Biochemist: A tryptophan stands out at this site, in a loop between helical stretches. The target is a nuclear transport factor 2 family protein from Cytophagales, or possibly one domain of it: MHEAIIRDFYTAFNRKDYAAMQALYHPQATFYDPVFQQLDTAEVKAMWQMLLTASRDLAVKAHTIQTTGNRGSCTWEACYTFSRTGRLVHNIVQATFEFRDGKIYRHTDRFDFWRWSRQALGAAGWLLGWSPMVRNKVRQTARRGLDAFLAARR

The starting design is a 67-residue minibinder: MTAKEFFEEFAELIERGEARKAIKLFKSFLNADPKNKEELRRYVRDMKRKNSGRYRDLLNFLAFLVD

Here is the predicted structure of the unmutated complex.
Amino acid sequence: MHEAIIRDFYTAFNRKDYAAMQALYHPQATFYDPVFQQLDTAEVKAMWQMLLTASRDLAVKAHTIQTTGNRGSCTWEACYTFSRTGRLVHNIVQATFEFRDGKIYRHTDRFDFWRWSRQALGAAGWLLGWSPMVRNKVRQTARRGLDAFLAARR
Amino acid sequence: MTAKEFFEEFAELIERGEARKAIKLFKSFLNADPKNKEELRRYVRDMKRKNSGRYRDLLNFLAFLVD
Repeated sequence: MHEAIIRDFYTAFNRKDYAAMQALYHPQATFYDPVFQQLDTAEVKAMWQMLLTASRDLAVKAHTIQTTGNRGSCTWEACYTFSRTGRLVHNIVQATFEFRDGKIYRHTDRFDFWRWSRQALGAAGWLLGWSPMVRNKVRQTARRGLDAFLAARR
Repeated sequence: MTAKEFFEEFAELIERGEARKAIKLFKSFLNADPKNKEELRRYVRDMKRKNSGRYRDLLNFLAFLVD
């Protein structure tokens, strides 16, 4: 049951079917990752829509799906072009879930930011990607993009 | 310091692996004159238009930082 929710989420993600992804969230869900940080339900739904609407070459695959009680986890991998630099990224993400009423209630993604920055930003990202300067710029850019997307829908 | 002079020194520091010096130079350059951020944006945009293959990745990185 909960395993199927996780499989359906990443099947939809790979298809760029953000509406199917959005439908799997509980109305009071929360999301966290190192880039967007804490998002409420409306924000996480908008984030997936924004990312998939902008995507041209995204490929997503989940594996190592485990569920116990009302919790679940998996590893998922994404391959895409980071538009700001034109560089190819292969990101590896650890996802954890808490379920409520057959929906995703709490969703947390974790990944190695330094590994991501090395790929996305090149040699300077390798050398400087550990720094608050680069991390804060990535976070700022992501938040600004999401806020603009939300504003455009209103 | 001009945006060109900054770029040349920054590129050299990156090539030598001088991470902390590169960060210090970047912050110092942007703090020294309020016009420097826009001058660097312009310089990077012009350099990317010239299709400088040697510095492609560094120019993309700097464009991202000063966006």

What kind of evidence do we have?

Structural biologist: Every structure and every effect on binding is computed, and none is measured. The starting design has no reliably predicted position on the target.

Biochemist: The first round changes leucine 65 to valine, in the binder's fourth helix. What happens?

Structural biologist: Leu65 has no trustworthy contacts to begin with. The variant comes out behind in the prediction and its placement stays uncertain, so the substitution is dropped.

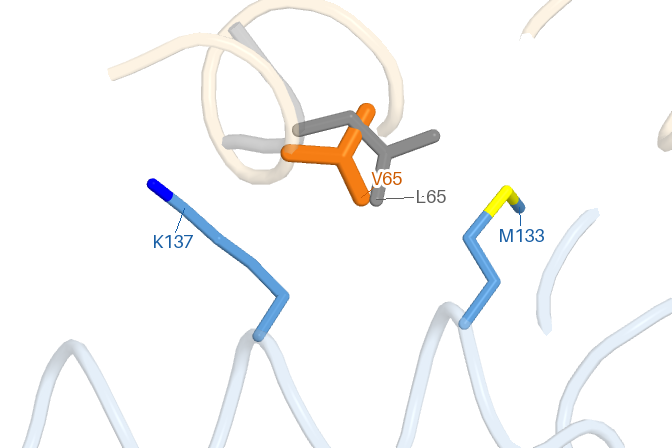
Leucine 65 to valine near the target's Met133 and Lys137, with the old side chain gray, the new one orange and target residues blue. The close-ups each come from a single predicted structure, whose polar contacts are dashed; a bond that most other predictions lack is treated as absent in the text.

Biochemist: What about isoleucine 23 to methionine, in the second helix?

Structural biologist: Ile23 has no known partners yet either. This version is expected to be a weaker binder than the start, and without a dependable complex the reason is unclear.

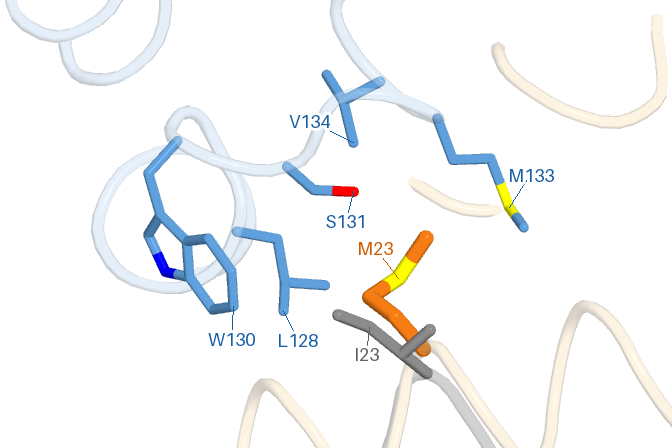
Isoleucine 23 to methionine near the target's Leu128, Trp130 and Met133.

Biochemist: Next come isoleucine 14 to glutamine, isoleucine 23 to lysine and phenylalanine 61 to glutamate, together.

Structural biologist: The old residues, in the first, second and fourth helices, have no assignable contacts. The trio comes out behind in the prediction, still with no settled placement. Making hydrophobic side chains polar may remove useful packing surface, but no single substitution can be blamed.

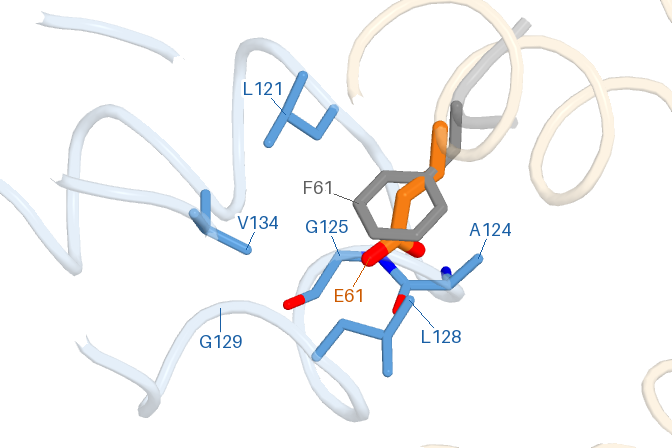
Phenylalanine 61 to glutamate near the target's Leu121, Ala124, Leu128 and Val134.

Biochemist: And isoleucine 14 to arginine alone?

Structural biologist: Ile14's partners remain unknown. We expect a weaker binder, again with no credible complex to explain it, so the starting design stands.

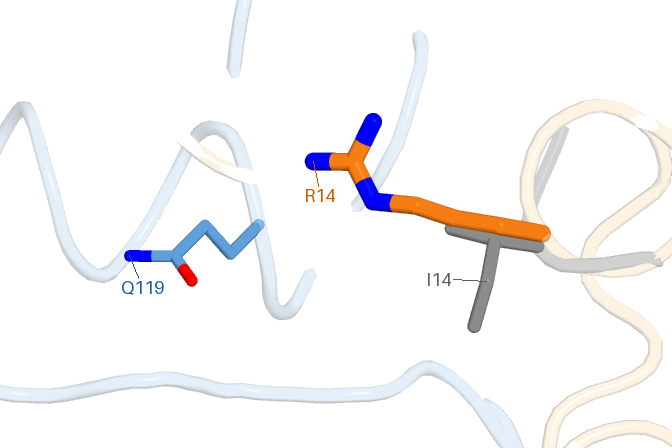
Isoleucine 14 to arginine near the target's Gln119, with the old binder laid onto the new pose.

Biochemist: How does leucine 65 to methionine fare?

Structural biologist: Starting from the same unplaced Leu65, it comes out ahead in the prediction and becomes the best design so far. The binder now has a credible position, with Met65 against the target's Met133, Val134 and Lys137. A long, flexible side chain probably reaches this helical surface better than branched leucine or shorter valine.

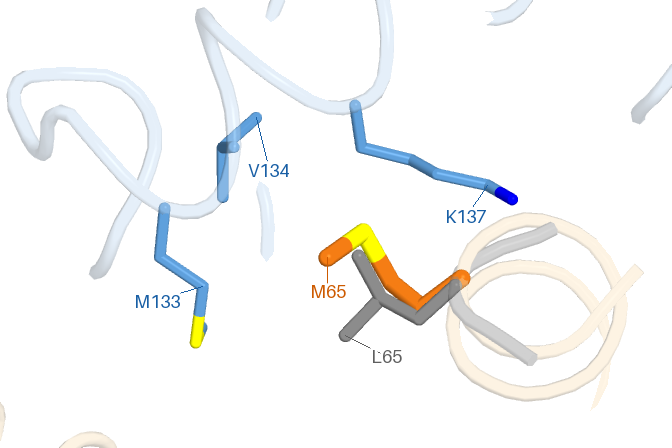
Leucine 65 to methionine beside the target's Met133, Val134 and Lys137.

Biochemist: On that background, what about leucine 58 to phenylalanine, phenylalanine 64 to tyrosine and aspartate 67 to tyrosine?

Structural biologist: In the fourth helix, Leu58 grazes the target's Ala124, while Phe64 nestles among its Phe82, Arg84, Leu121, Lys137, Val138 and Thr141. The binder's terminal Asp67 forms a salt bridge with Arg84 and a backbone hydrogen bond to Lys137. The variant comes out far behind in the prediction, and its placement becomes unreliable. Crowding or the lost charge could be responsible; this round cannot separate them.

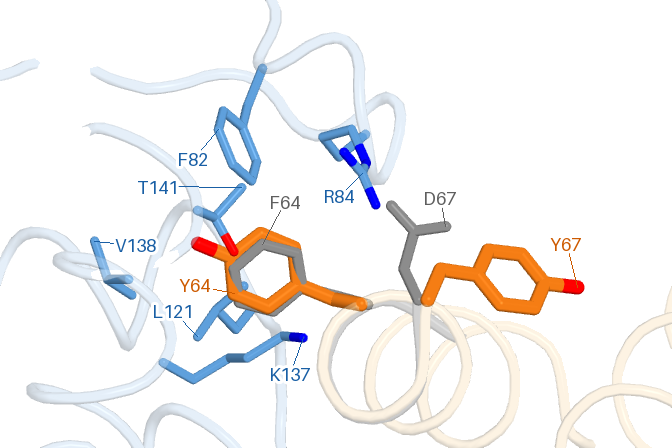
Phenylalanine 64 to tyrosine and aspartate 67 to tyrosine near the target's Phe82, Arg84, Lys137 and Val138.

Biochemist: Then isoleucine 14 to phenylalanine?

Structural biologist: Ile14 now rests on the target's Leu127 and Leu128. The variant is expected to be a stronger binder and is carried forward. Phe14 covers Ala123, Ala124 and Leu127, where the small alanines plausibly leave room for a broad ring. Elsewhere, the binder's Asp57 gains a hydrogen bond to the backbone of Ala123, while Phe64 loses touch with Leu121.

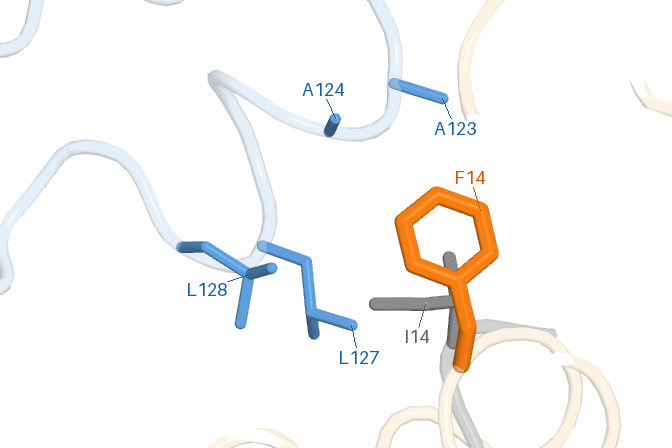
Isoleucine 14 to phenylalanine beside the target's Ala123, Ala124, Leu127 and Leu128.

Biochemist: What does arginine 20 to leucine do?

Structural biologist: Arg20, in the second helix, leans on the target's loop tryptophan, Trp130. The substitution comes out ahead in the prediction and is kept. Leu20 touches the same residue, so the contacts alone don't explain the gain, though a nonpolar side chain may suit that exposed ring better.

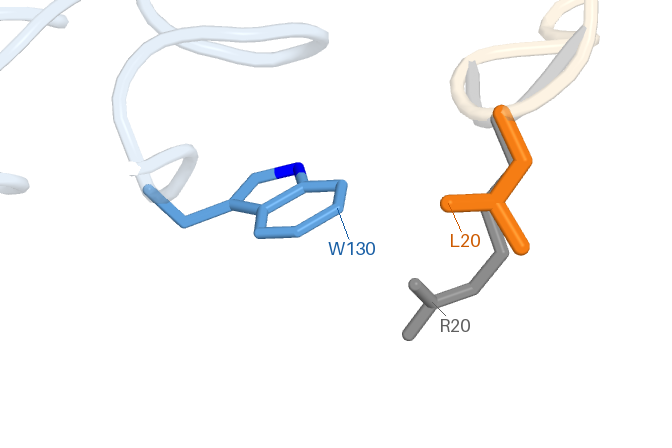
Arginine 20 to leucine beside the target's Trp130.

Biochemist: Further along that helix, phenylalanine 26 to threonine?

Structural biologist: Phe26 lies against the target's Met133. Here a weaker binder is expected, so Phe26 stays. Thr26 still reaches Met133, and Asp67 gains a salt bridge with the target's Arg144, but the small polar side chain probably covers the methionine less well.

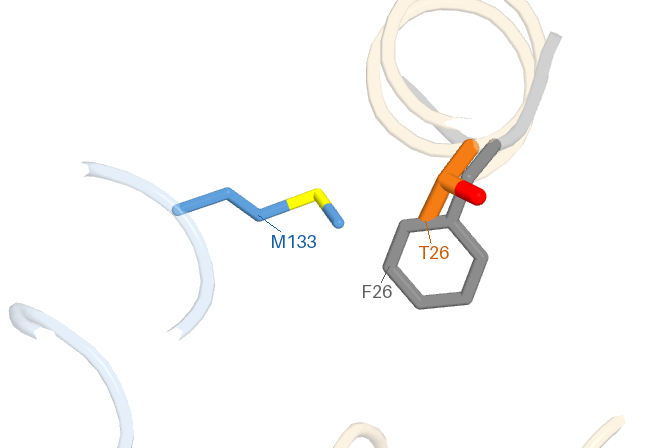
Phenylalanine 26 to threonine beside the target's Met133.

Biochemist: And asparagine 31 to alanine?

Structural biologist: Asn31, also in the second helix, makes no lasting contact with the target. The prediction is essentially unchanged, and the substitution is not kept. Ala31 has no partner either, which likely explains the indifference.

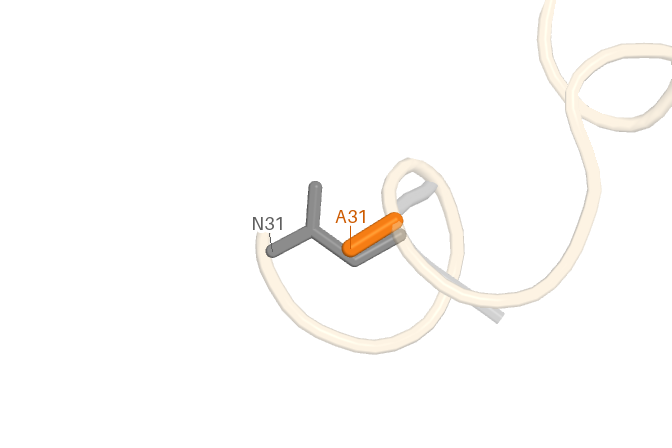
Asparagine 31 to alanine, with no target residue close enough to draw.

Biochemist: This round combines glutamate 18 to glutamine, lysine 27 to histidine and asparagine 60 to leucine.

Structural biologist: Glu18 sits in a loop without a regular partner, Lys27 touches the target's Met133, and Asn60 touches its Thr85. The combination comes out about level in the prediction and is set aside. Gln18 stays unengaged and His27 and Leu60 inherit the same partners, so probably little changes at the interface.

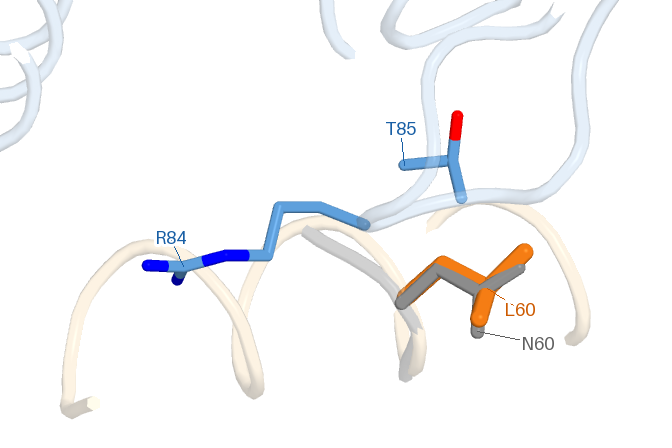
Asparagine 60 to leucine near the target's Arg84 and Thr85.

Biochemist: What about phenylalanine 14 to glycine?

Structural biologist: Phe14 spans the target's Ala123, Ala124 and Leu127. Its replacement is expected to give a far weaker binder, and the complex can no longer be modelled with confidence. Glycine offers no side chain to cover that patch and may also loosen the first helix.

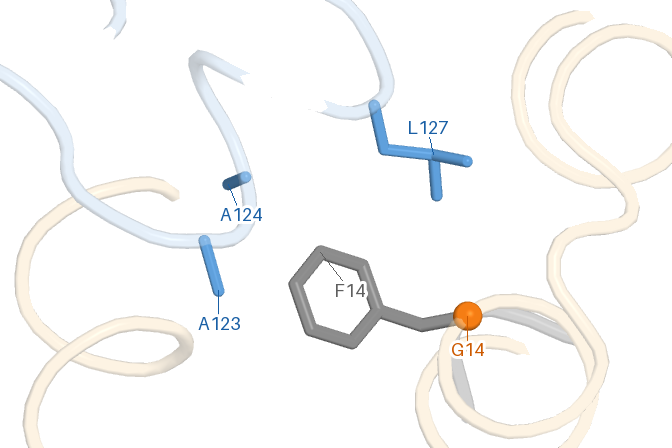
Phenylalanine 14 to glycine near the target's Ala123, Ala124 and Leu127.

Biochemist: And aspartate 67 to glutamine?

Structural biologist: Asp67 holds the salt bridge to the target's Arg84 and the backbone bond to Lys137. In the prediction, glutamine comes out far behind. The backbone bond survives, but Gln67 offers Arg84 only a hydrogen bond. That points to the negative charge, and may partly explain the earlier result with tyrosine here.

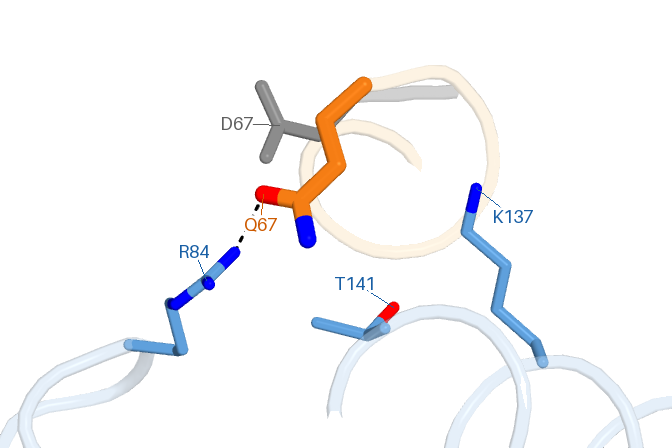
Aspartate 67 to glutamine near the target's Arg84, Lys137 and Thr141.

Biochemist: Now isoleucine 23 to glutamine, phenylalanine 26 to tryptophan and phenylalanine 64 to leucine.

Structural biologist: Ile23 fits against the target's Leu128, Trp130 and Met133, Phe26 against Met133, and Phe64 against Arg84, Lys137, Val138 and Thr141. A much weaker binder is expected. Gln23 touches only Ser131 and Met133, Trp26 stays on Met133, and Leu64 retains just Arg84. The binder's Phe61 also trades Leu121 for Met133, and Lys27 loses Met133. Reduced packing at 23 and 64 is a likely cause, though neither is isolated.

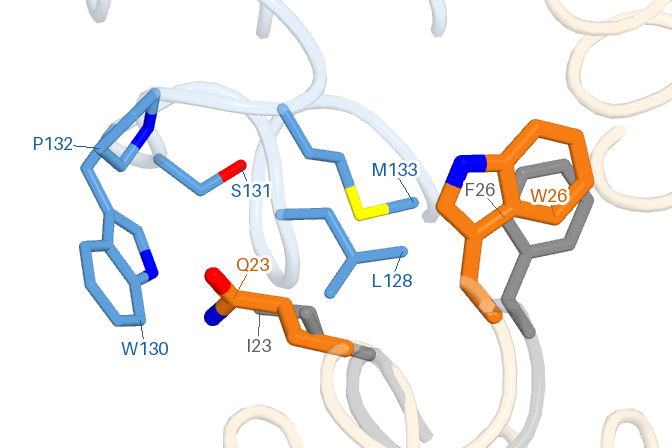
Isoleucine 23 to glutamine and phenylalanine 26 to tryptophan near the target's Leu128, Trp130, Ser131 and Met133.

Biochemist: How about alanine 22 to valine, valine 44 to serine and asparagine 60 to leucine?

Structural biologist: Neither Ala22 in the second helix nor Val44 in the third engages the target, while Asn60 touches its Thr85. The set comes out ahead in the prediction, and all three are kept. Val22 reaches the target's Leu128, Ser44 has no partner, and Leu60 brushes Arg84 and Thr85. Asp67 gains a backbone hydrogen bond to Arg144, while Asp57 lets go of Ala123. Valine's added hydrophobic contact may help, but the credit belongs to the group.

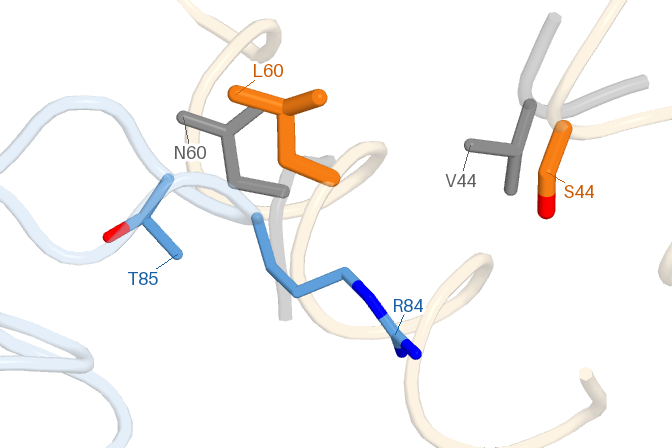
Asparagine 60 to leucine and valine 44 to serine, with the target's Arg84 and Thr85.

Biochemist: And phenylalanine 10 to leucine, lysine 27 to histidine and arginine 49 to proline?

Structural biologist: At this stage none of them holds a persistent contact: Phe10 in the first helix, Lys27 in the second or Arg49 in a loop. The result is expected to be a stronger binder, and all three are retained. Only His27 meets the target, at Met133. The binder's Arg54 now touches Ala123 and Asp57 regains its packing and hydrogen bond there, while Met65 loses Val134. The binder may be seated a little differently, but His27 also appeared in a level round, so the cause remains open.

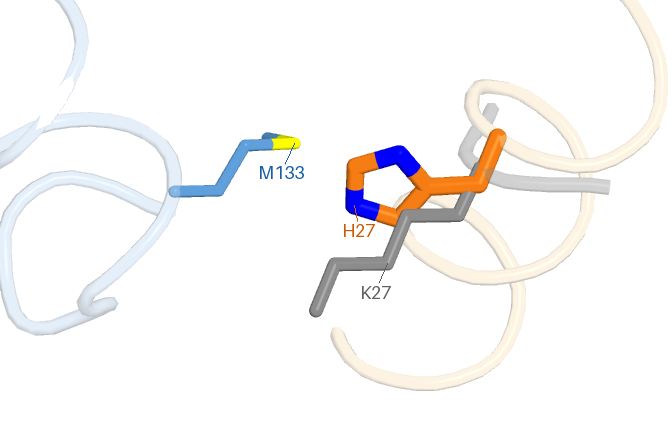
Lysine 27 to histidine beside the target's Met133.

Biochemist: Which design is best overall?

Structural biologist: That one, which comes out far ahead of the start in the prediction and has a confidently modelled interface: MTAKEFFEELAELFERGEALKVIKLFHSFLNADPKNKEELRRYSRDMKPKNSGRYRDLLLFLAFMVD

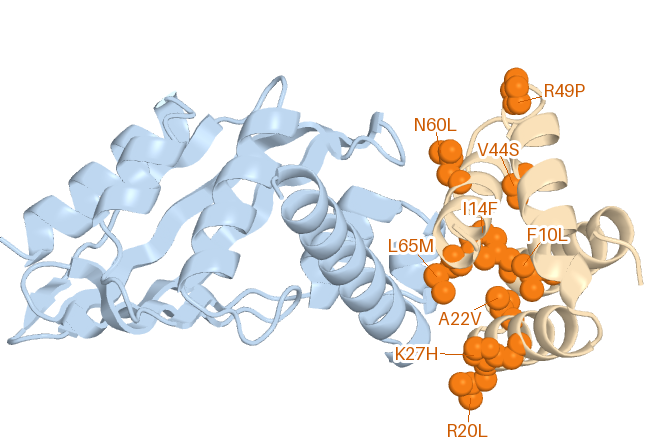
The final complex, with the target pale blue, the binder pale orange and side chains that differ from the start as orange spheres.

Biochemist: So what does this target want from a binder?

Structural biologist: The predictions favor hydrophobic cover for its helical patch, with acidic residues at the edges. Single substitutions support a broad ring at binder position 14, over Ala123, Ala124 and Leu127; methionine at 65, against Met133 and Lys137; phenylalanine at 26, on Met133; and aspartate at 67, which ends up pairing with Arg84 and Arg144. Leucine is favored over arginine at 20, although its contact with Trp130 does not persist in the final model.

The rest leans on modelled contacts and grouped substitutions. The binder's Ile23 spans Leu128, Trp130 and Met133, with Ala19 on Leu127 and Val22 on Leu128 nearby. Its Phe61 lies among Leu121, Ala124, Leu128, Met133 and Val134, and its Phe64 against Arg84, Lys137, Val138 and Thr141. Its Asp57 pairs with Arg87 and bonds to the backbone of Ala123.

The predictions argue against glycine or arginine at 14, threonine at 26, valine at 65 and removing the charge at 67. Less certainly, they disfavor methionine at 23, polar residues at 23 or 61, and replacing Phe64.